# Mutating a nanobody against a RelE/ParE family toxin

The target was a type II toxin-antitoxin system RelE/ParE family toxin from Brevundimonas.

Target sequence: MTRVIWSAGARAELKKAYDYIAVENPAAAERTVARIEAAAEFVARRNIGRIGRRRGTFEKSVIGTRYILIYTRDEGLGETRIVTVLHSSRDYGR

Starting nanobody, numbered sequentially along its chain: QVQLVESGGGLVQAGGSLRLSCAASGSSFRILSMGWYRQAPGKQRELVAVIFGKSFRIYADSVEGRSTISSDNAKNTVYLQLSSLKPEDTAVYYCNANFAGLASEDDEEVYWGQGTQVTVSS

Predicted structure:
Amino acid sequence: MTRVIWSAGARAELKKAYDYIAVENPAAAERTVARIEAAAEFVARRNIGRIGRRRGTFEKSVIGTRYILIYTRDEGLGETRIVTVLHSSRDYGR
Amino acid sequence: QVQLVESGGGLVQAGGSLRLSCAASGSSFRILSMGWYRQAPGKQRELVAVIFGKSFRIYADSVEGRSTISSDNAKNTVYLQLSSLKPEDTAVYYCNANFAGLASEDDEEVYWGQGTQVTVSS
């Protein structure tokens, strides 16, 4: 079991997602962010994400949203670090 | 049935501080997020701060650096500490909570408190 740590980049991306959705539907913005946060806590308890495209990362699609968590784990420190949050329609590429 | 009870509002001098509290009581639901919005006369309700789950907080730009949202999960209570208060912070502050719905798979239940007046005088 690990503790969730949100990187500065991940915090910025999640706030951008919140603000974008909240323009039209504040309740949906809160639901989306709540689901993303819950997914982060879940992968911190059990690392069920896929090995990510970036070296050393994992990926977990967030159920009920179009977002994907990109994260790392440090078992020695007991930490799960959310590196960023991506919208699934974005280019995964290069 | 869920009730949100705000407290901690009142009259404060500019430069001062206040701590608002919001306790959720009633049925046992899982709280997804709790937070604070405010509405000044003639203006739209706007976000102040919200805490999601255990680990993520969002603050409006207008209060970032002078507000802190925190929670006591054992008491289903959220706190908003406001400091360096300005006359522009005068508003009714509303507690808001989102709960996981037990009766509907897709619906989250959203509750609002009655509001607490914060008045900042110069």
């Amino acid at each position: 079991m690990t503790r969730v740590i949100w990187s500065a980049g991940a915090r910025a991306e999640l706030k951008k997602a919140y603000d974008y959705i909240a323009v039209e539907n504040p309740a949906a913005a809160e639901r989306t962010v709540a689901r993303i946060e819950a997914a982060a806590e879940f992968v911190a308890r059990r690392n069920i994400g896929r090995i990510g495209r970036r070296r050393g990362t994992f990926e977990k699609s967030v159920i009920g949203t179009r977002y994907i968590l990109i994260y790392t784990r440090d078992e020695g420190l007991g930490e799960t670090r959310i590196v960023t949050v991506l919208h699934s329609s974005r280019d995964y590429g290069r | 049935q869920v009730q949100l009870v705000e407290s901690g509002g009142g009259l404060v001098q500019a430069g001062g501080s206040l701590r608002l509290s919001c306790a959720a009581s009633g049925s046992s639901f899982r709280i997804l997020s709790m937070g604070w919005y405010r509405q000044a006369p003639g203006k739209q309700r706007e976000l102040v701060a919200v805490i999601f789950g255990k680990s993520f907080r969002i603050y409006a730009d207008s209060v970032e650096g002078r507000s802190t949202i925190s929670s006591d999960n054992a008491k289903n209570t959220v706190y908003l500490q406001l400091s360096s208060l300005k006359p522009e912070d005068t508003a009714v502050y509303y507690c808001n909570a989102n709960f996981a719905g037990l009766a509907s798979e897709d619906d989250e239940e959203v509750y609002w408190g009655q509001g607490t007046q914060v008045t900042v005088s110069s």

All structures and binding outcomes here were computed, and none was measured experimentally.

## Step 1: Ile58 to Arg, Glu108 to Gln

Mutating the nanobody's Ile58 to Arg and Glu108 to Gln gave a large predicted loss, with no reliable placement on the target. Ile58, in CDR2, had rested against target Lys15 and Tyr18, and Glu108, in CDR3, against target Arg31. Adding a positive charge near lysine and removing a negative one near arginine could both have hurt. The starting nanobody remained the working design.

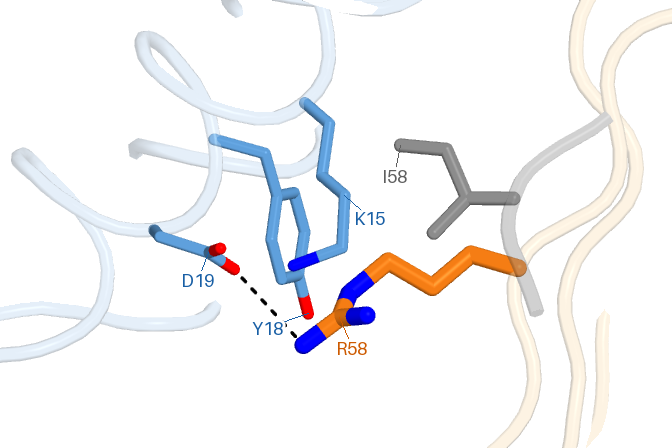
Ile58 to Arg near target Lys15, Tyr18 and Asp19, with the old side chain gray, the new one orange and target residues blue. Each close-up shows one of several predicted models, with close polar atoms joined by dashes; the description keeps to bonds found in a majority of the models.

## Step 2: Gly53 to Leu, Ser55 to Asn

Gly53 to Leu with Ser55 to Asn, both in CDR2, brought a predicted loss and left the binding position uncertain. Gly53 had grazed target Glu37, while Ser55 had hydrogen-bonded to target Trp6, Glu37 and Glu41. Larger side chains may have crowded this turn. Neither was kept.

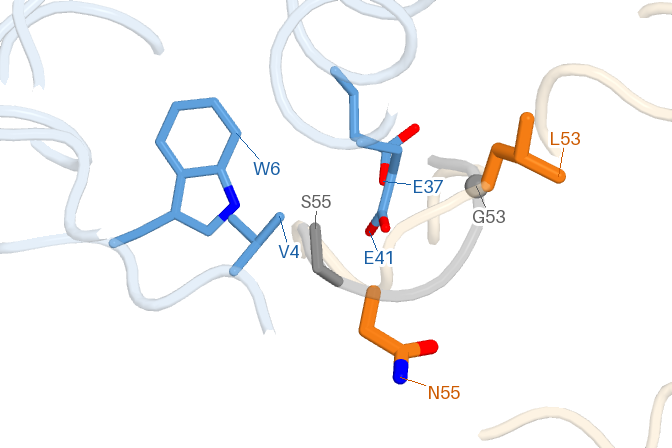
Gly53 to Leu and Ser55 to Asn, overlaid on the earlier complex near target Trp6, Glu37 and Glu41.

## Step 3: Gly53 to Ser, Phe56 to Leu

A predicted gain followed Gly53 to Ser and Phe56 to Leu. Ser53 hydrogen-bonded to target Glu37 through both backbone and side chain, a hydroxyl being a natural partner for a carboxylate. Leu56 kept the phenylalanine's contacts with target Trp6 and Leu14, gave up Arg11 and Val33, and gained packing and a backbone hydrogen bond with Glu37. The loop apparently fitted better around that glutamate, though the credit could not be divided. Both mutations entered the working design.

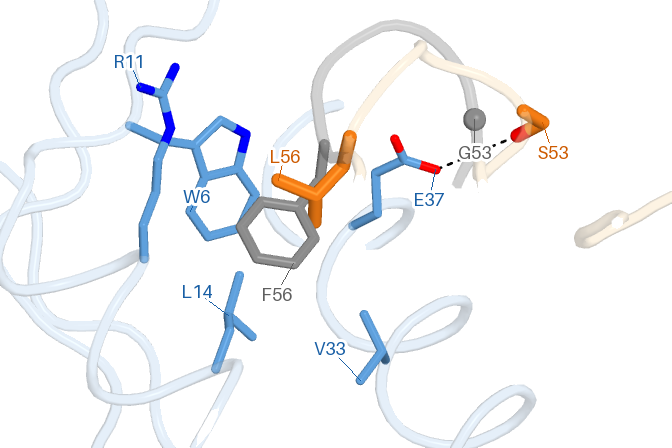
Gly53 to Ser and Phe56 to Leu near target Trp6, Leu14 and Glu37.

## Step 4: Leu56 to Tyr, Asn98 to Lys

Leu56 to Tyr and Asn98 to Lys caused a large predicted loss, yielding no dependable complex, and were discarded. Tyrosine may have been too bulky beside target Trp6 and Leu14. In CDR3, Asn98 had hydrogen-bonded to target Glu30; lysine might have paired with that acid, but also risked repulsion from neighbouring Arg31.

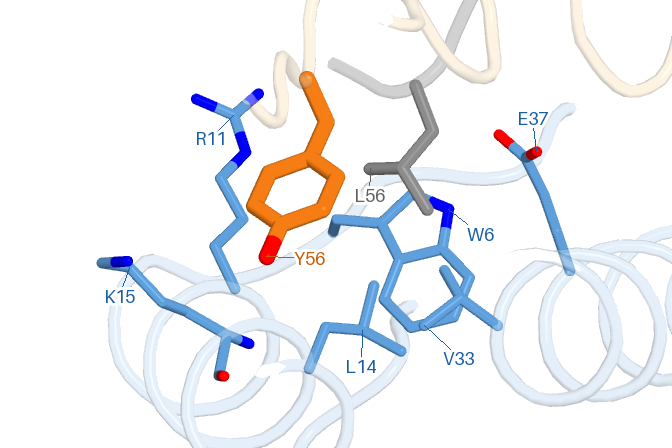
Leu56 to Tyr among target Trp6, Arg11, Leu14 and Glu37.

## Step 5: Lys54 to Leu, Glu105 to Pro

The predicted loss from Lys54 to Leu and Glu105 to Pro was large. Leu54 still touched target Glu37 and Glu41, but lacked a complementary charge and lost the backbone hydrogen bond to Glu37. Pro105 gave up a faint contact with target Arg35, and the nanobody's Glu108 lost its salt bridge to target Arg31. Poorer charge matching in either loop was a plausible cause, and the pair was dropped.

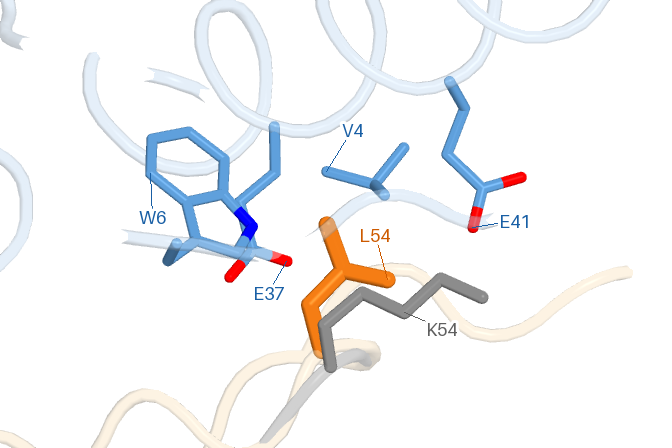
Lys54 to Leu near target Glu37 and Glu41, with the old binder overlaid on the new complex.

## Step 6: Phe52 to Tyr, Lys54 to Gly

Phe52 to Tyr together with Lys54 to Gly produced a large predicted loss and no credible docking. Phe52, in CDR2, had lain against Glu30, Val33 and Ala34 on a target helix, where an added hydroxyl might not fit. Glycine also removed the positive side chain beside target Glu37 and Glu41. Both mutations were rejected.

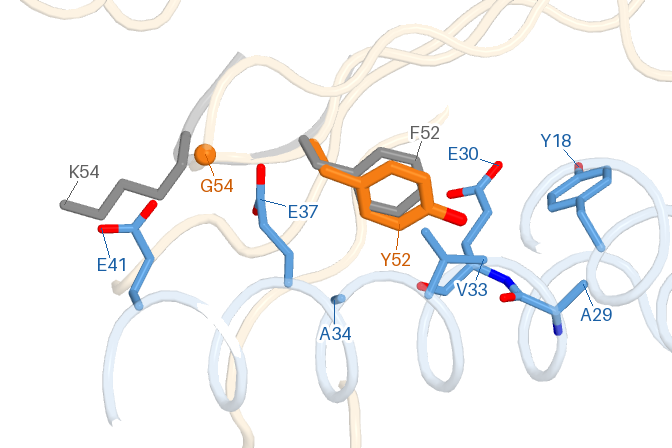
Phe52 to Tyr and Lys54 to Gly, overlaid on the earlier complex near target Glu30, Val33, Ala34, Glu37 and Glu41.

## Step 7: Phe52 to Lys, Glu105 to Arg

With Phe52 to Lys and Glu105 to Arg came a large predicted loss, and the nanobody could not be placed with confidence. Lysine replaced a flat ring with a charged chain over nonpolar target Val33 and Ala34, while Arg105 put a like charge near target Arg35. Either could have been responsible, and neither was retained.

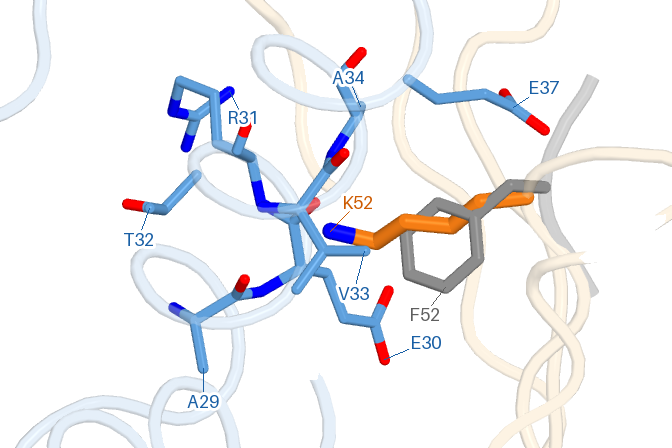
Phe52 to Lys, overlaid on the earlier complex near target Glu30, Val33 and Ala34.

## Step 8: Tyr59 to Val, Phe99 to Tyr

Tyr59 to Val and Phe99 to Tyr left predicted binding essentially unchanged. Position 59, in CDR2, only brushed target Lys15 before and after, and position 99, in CDR3, made no lasting contact with either ring. Such peripheral side chains probably mattered little, although some contacts shifted elsewhere. The working design stood.

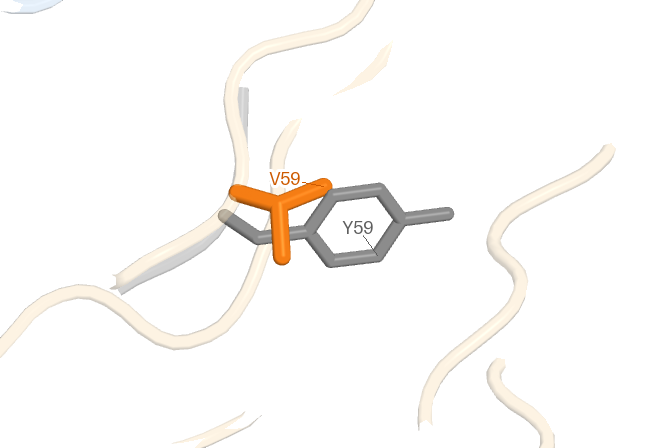
Tyr59 to Val, with no target residue close enough to be drawn.

## Step 9: Phe99 to Ile, Glu105 to Asp

Phe99 to Ile with Glu105 to Asp made no appreciable predicted difference and was not adopted. Position 99 stayed clear of the target. The shorter Asp105 kept its negative charge but no longer reached target Arg35, suggesting that this faint contact was dispensable.

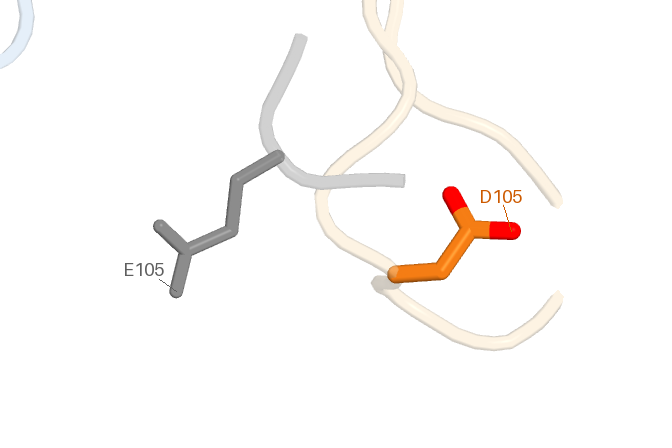
Glu105 to Asp, with the old binder overlaid on the new complex and no target residue near enough to show.

## Step 10: Arg57 to Thr, Val110 to Leu

Arg57 to Thr and Val110 to Leu delivered a predicted gain. In CDR3, Val110 had only skimmed target Ala27 and Arg31, whereas the longer leucine settled against Pro26, Ala27 and Glu30, a partly nonpolar patch. In CDR2, Arg57 had made no stable contact, and threonine lightly touched target Arg11. Better packing or less charge repulsion may have helped, even as the nanobody's Tyr37 and Asn98 lost hydrogen bonds to target Glu30. Both mutations were carried forward.

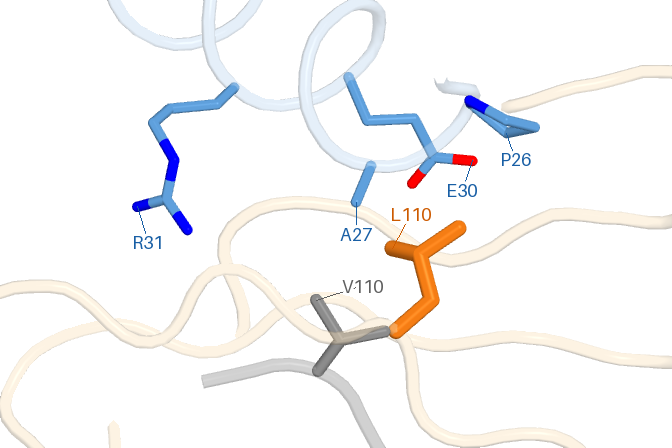
Val110 to Leu beside target Pro26, Ala27, Glu30 and Arg31.

## Step 11: Leu32 to Tyr, Leu56 to Phe

Combining Leu32 to Tyr with Leu56 to Phe led to a large predicted loss. In CDR1, Tyr32 lay against target Arg31 and Ala34, where leucine had just grazed Ala34. Phe56 kept the leucine's contacts and added target Arg11 and Val33. These extra contacts did not explain the loss, and the working design kept both leucines.

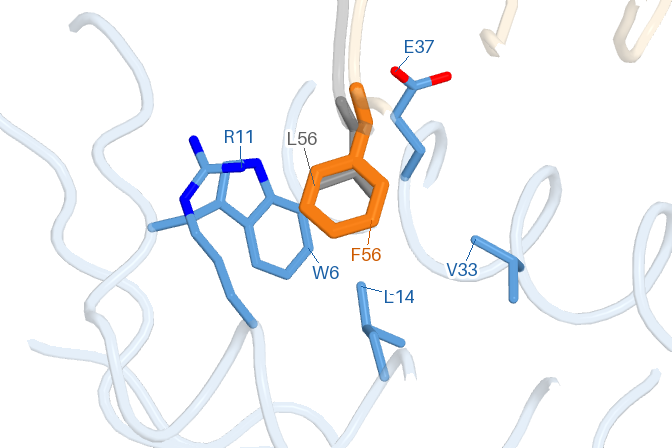
Leu56 to Phe among target Trp6, Arg11, Leu14, Val33 and Glu37.

## Step 12: Phe52 to Ile

On its own, Phe52 to Ile caused a large predicted loss, with no trustworthy binding position. Isoleucine is also hydrophobic, so the site over target Glu30, Val33 and Ala34 seemed to need the shape of the phenyl ring as well. Phe52 stayed.

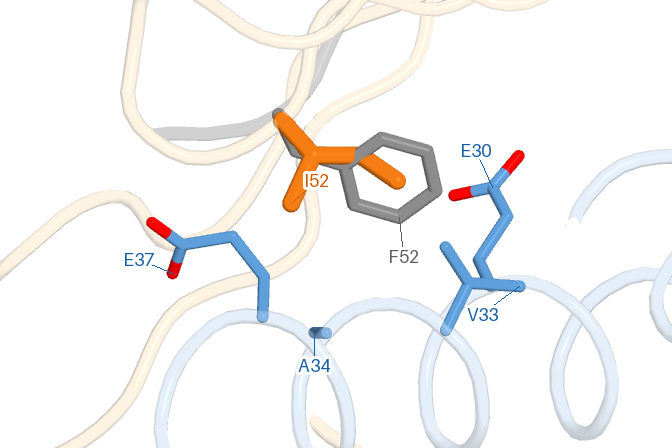
Phe52 to Ile beside target Glu30, Val33, Ala34 and Glu37.

## Step 13: Phe52 to Ile, Thr57 to Val

Pairing Phe52 to Ile with Thr57 to Val also gave a large predicted loss. The nanobody shifted, leaving Ile52 against target Val33 and Glu37 and away from Glu30 and Ala34. Val57 lost the light touch on target Arg11, and the nanobody's Ser53 and Lys54 lost their backbone hydrogen bonds to target Glu37. The phenyl ring had probably helped position the whole loop. The pair was set aside.

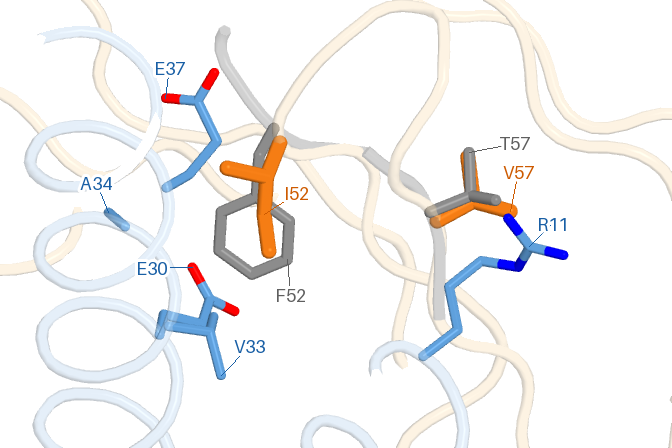
Phe52 to Ile and Thr57 to Val near target Arg11, Val33 and Glu37.

## Step 14: Leu56 to Phe, Asn98 to Lys

Leu56 to Phe and Asn98 to Lys resulted in a large predicted loss and no convincing complex, so neither was kept. The mutations enlarged the side chain against target Trp6 and Leu14 and added a charge where Asn98 had loosely met target Ala27, Glu30 and Arg31. Each had appeared in an earlier losing pair, but neither was tested alone.

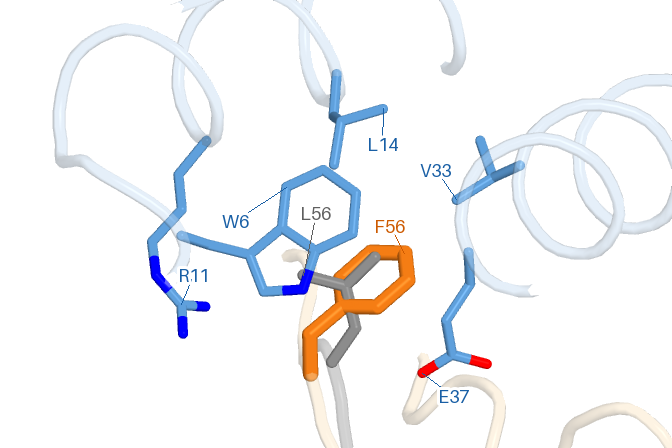
Leu56 to Phe, overlaid on the earlier complex near target Trp6, Leu14 and Glu37.

## Step 15: Phe52 to Tyr, Leu110 to Phe

A large predicted loss accompanied Phe52 to Tyr and Leu110 to Phe. Tyr52 kept the contacts with target Glu30, Val33 and Ala34, but the nanobody's Ser53 lost its side-chain hydrogen bond to target Glu37. Phe110 retained target Ala27 and Glu30 while losing Pro26. Either enlargement may have disturbed a close fit, and both were discarded.

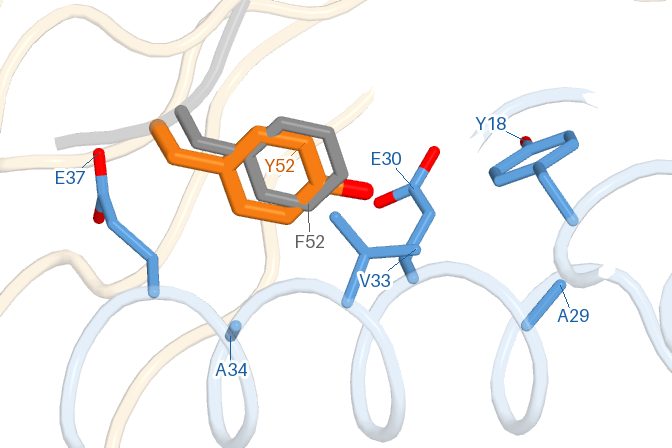
Phe52 to Tyr near target Tyr18, Glu30, Val33 and Ala34.

## Step 16: Asn98 to Tyr

Asn98 to Tyr alone produced a predicted gain. Asparagine had made only glancing contact with target Ala27, Glu30 and Arg31, whereas tyrosine lay firmly against them, its ring probably covering the alanine and the nonpolar stems of the charged residues. The nanobody's Glu108 also gained a salt bridge to target Arg35, and its framework Trp112 reached target Pro26. Tyr98 joined the working design.

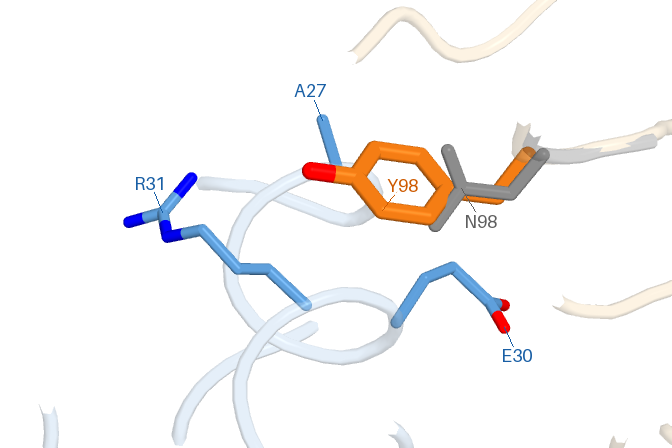
Asn98 to Tyr against target Ala27, Glu30 and Arg31.

## Step 17: Leu56 to Ser, Tyr98 to Trp

Leu56 to Ser with Tyr98 to Trp incurred a large predicted loss, leaving the docking unresolved. Serine offered little nonpolar surface to target Trp6 and Leu14, and tryptophan may have been too broad for the site at target Ala27, Glu30 and Arg31. The working design was unchanged.

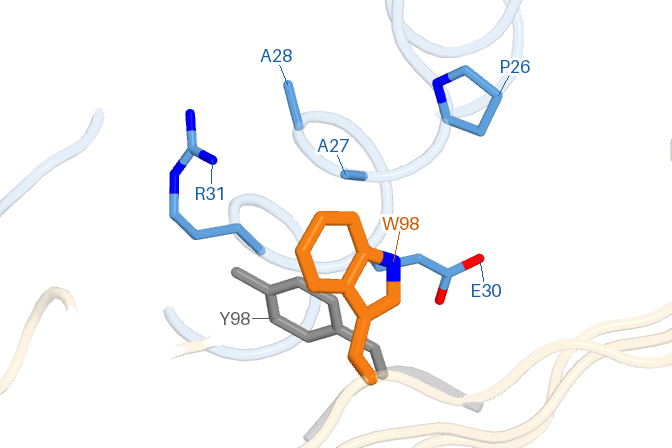
Tyr98 to Trp, overlaid on the earlier complex near target Ala27, Glu30 and Arg31.

## Step 18: Ser33 to Ile, Tyr98 to Trp

For Ser33 to Ile and Tyr98 to Trp, the predicted loss was large. In CDR1, Ile33 traded serine's hydrogen bond to target Glu30 for packing against Glu30, Arg31 and Ala34. Trp98 kept the tyrosine's contacts and hydrogen-bonded to target Glu30. However, the nanobody's Glu108 parted from target Arg35 and its Leu110 from target Pro26, suggesting that the added bulk displaced neighbours. Neither mutation was kept.

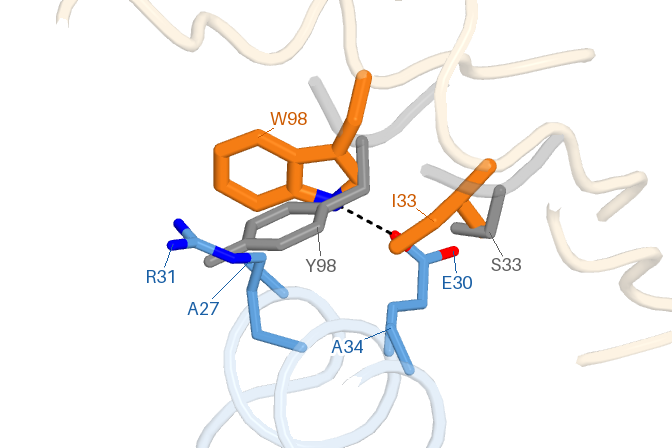
Ser33 to Ile and Tyr98 to Trp near target Ala27, Glu30, Arg31 and Ala34.

## Step 19: Ser55 to Gly, Phe99 to Val

Ser55 to Gly and Phe99 to Val yielded a predicted gain, and both were retained. By this stage Ser55 held target Glu37 through a backbone hydrogen bond, which glycine preserved, while position 99 stayed off the target. The contacts did not account for the gain, though glycine may have eased the CDR2 turn.

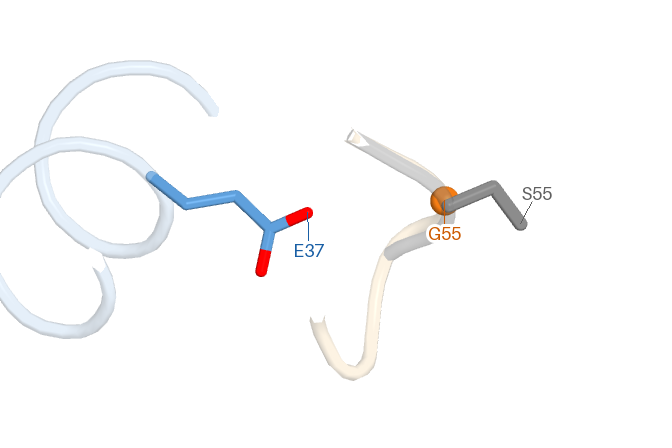
Ser55 to Gly beside target Glu37.

## The final design

The best design carried Gly53 to Ser, Ser55 to Gly, Phe56 to Leu, Arg57 to Thr, Asn98 to Tyr, Phe99 to Val and Val110 to Leu. It showed a large predicted gain over the start, with a confidently modelled interface.

Final sequence: QVQLVESGGGLVQAGGSLRLSCAASGSSFRILSMGWYRQAPGKQRELVAVIFSKGLTIYADSVEGRSTISSDNAKNTVYLQLSSLKPEDTAVYYCNAYVAGLASEDDEELYWGQGTQVTVSS

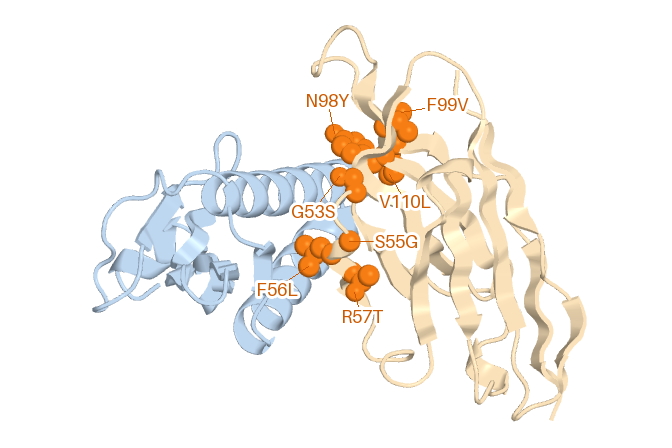
The final complex, with the target pale blue, the nanobody pale orange and side chains that differ from the start as orange spheres.

## What this target wants from a binder

The predictions favored phenylalanine at nanobody position 52, against target Tyr18, Glu30, Val33 and Ala34. After it, a turn of Ser53, Lys54, Gly55 and Leu56 offered backbone hydrogen bonds to target Glu37, with the lysine near Glu41 and the leucine against Trp6 and Leu14.

In CDR3, they favored tyrosine at 98 over target Ala27, Glu30 and Arg31, and leucine at 110 against target Pro26 and Ala27. The nanobody's Tyr37, Leu47, Val50 and Ile58 surrounded target Tyr18. Polar partners completed the modelled interface: its Ser33 met target Glu30, while its Asp61 and Glu108 paired with target Lys15 and Arg35, respectively. Position 99 tolerated varied side chains.

The predictions argued most directly against replacing the nanobody's Phe52. Although seen only in paired mutations, other changes to avoid were loss of Lys54, an aromatic or serine at 56, lysine or tryptophan at 98, and added positive charge near the target's Lys15, Arg31 and Arg35. Extra bulk was favored where it appeared to fill a gap, and more contacts alone did not ensure a predicted gain.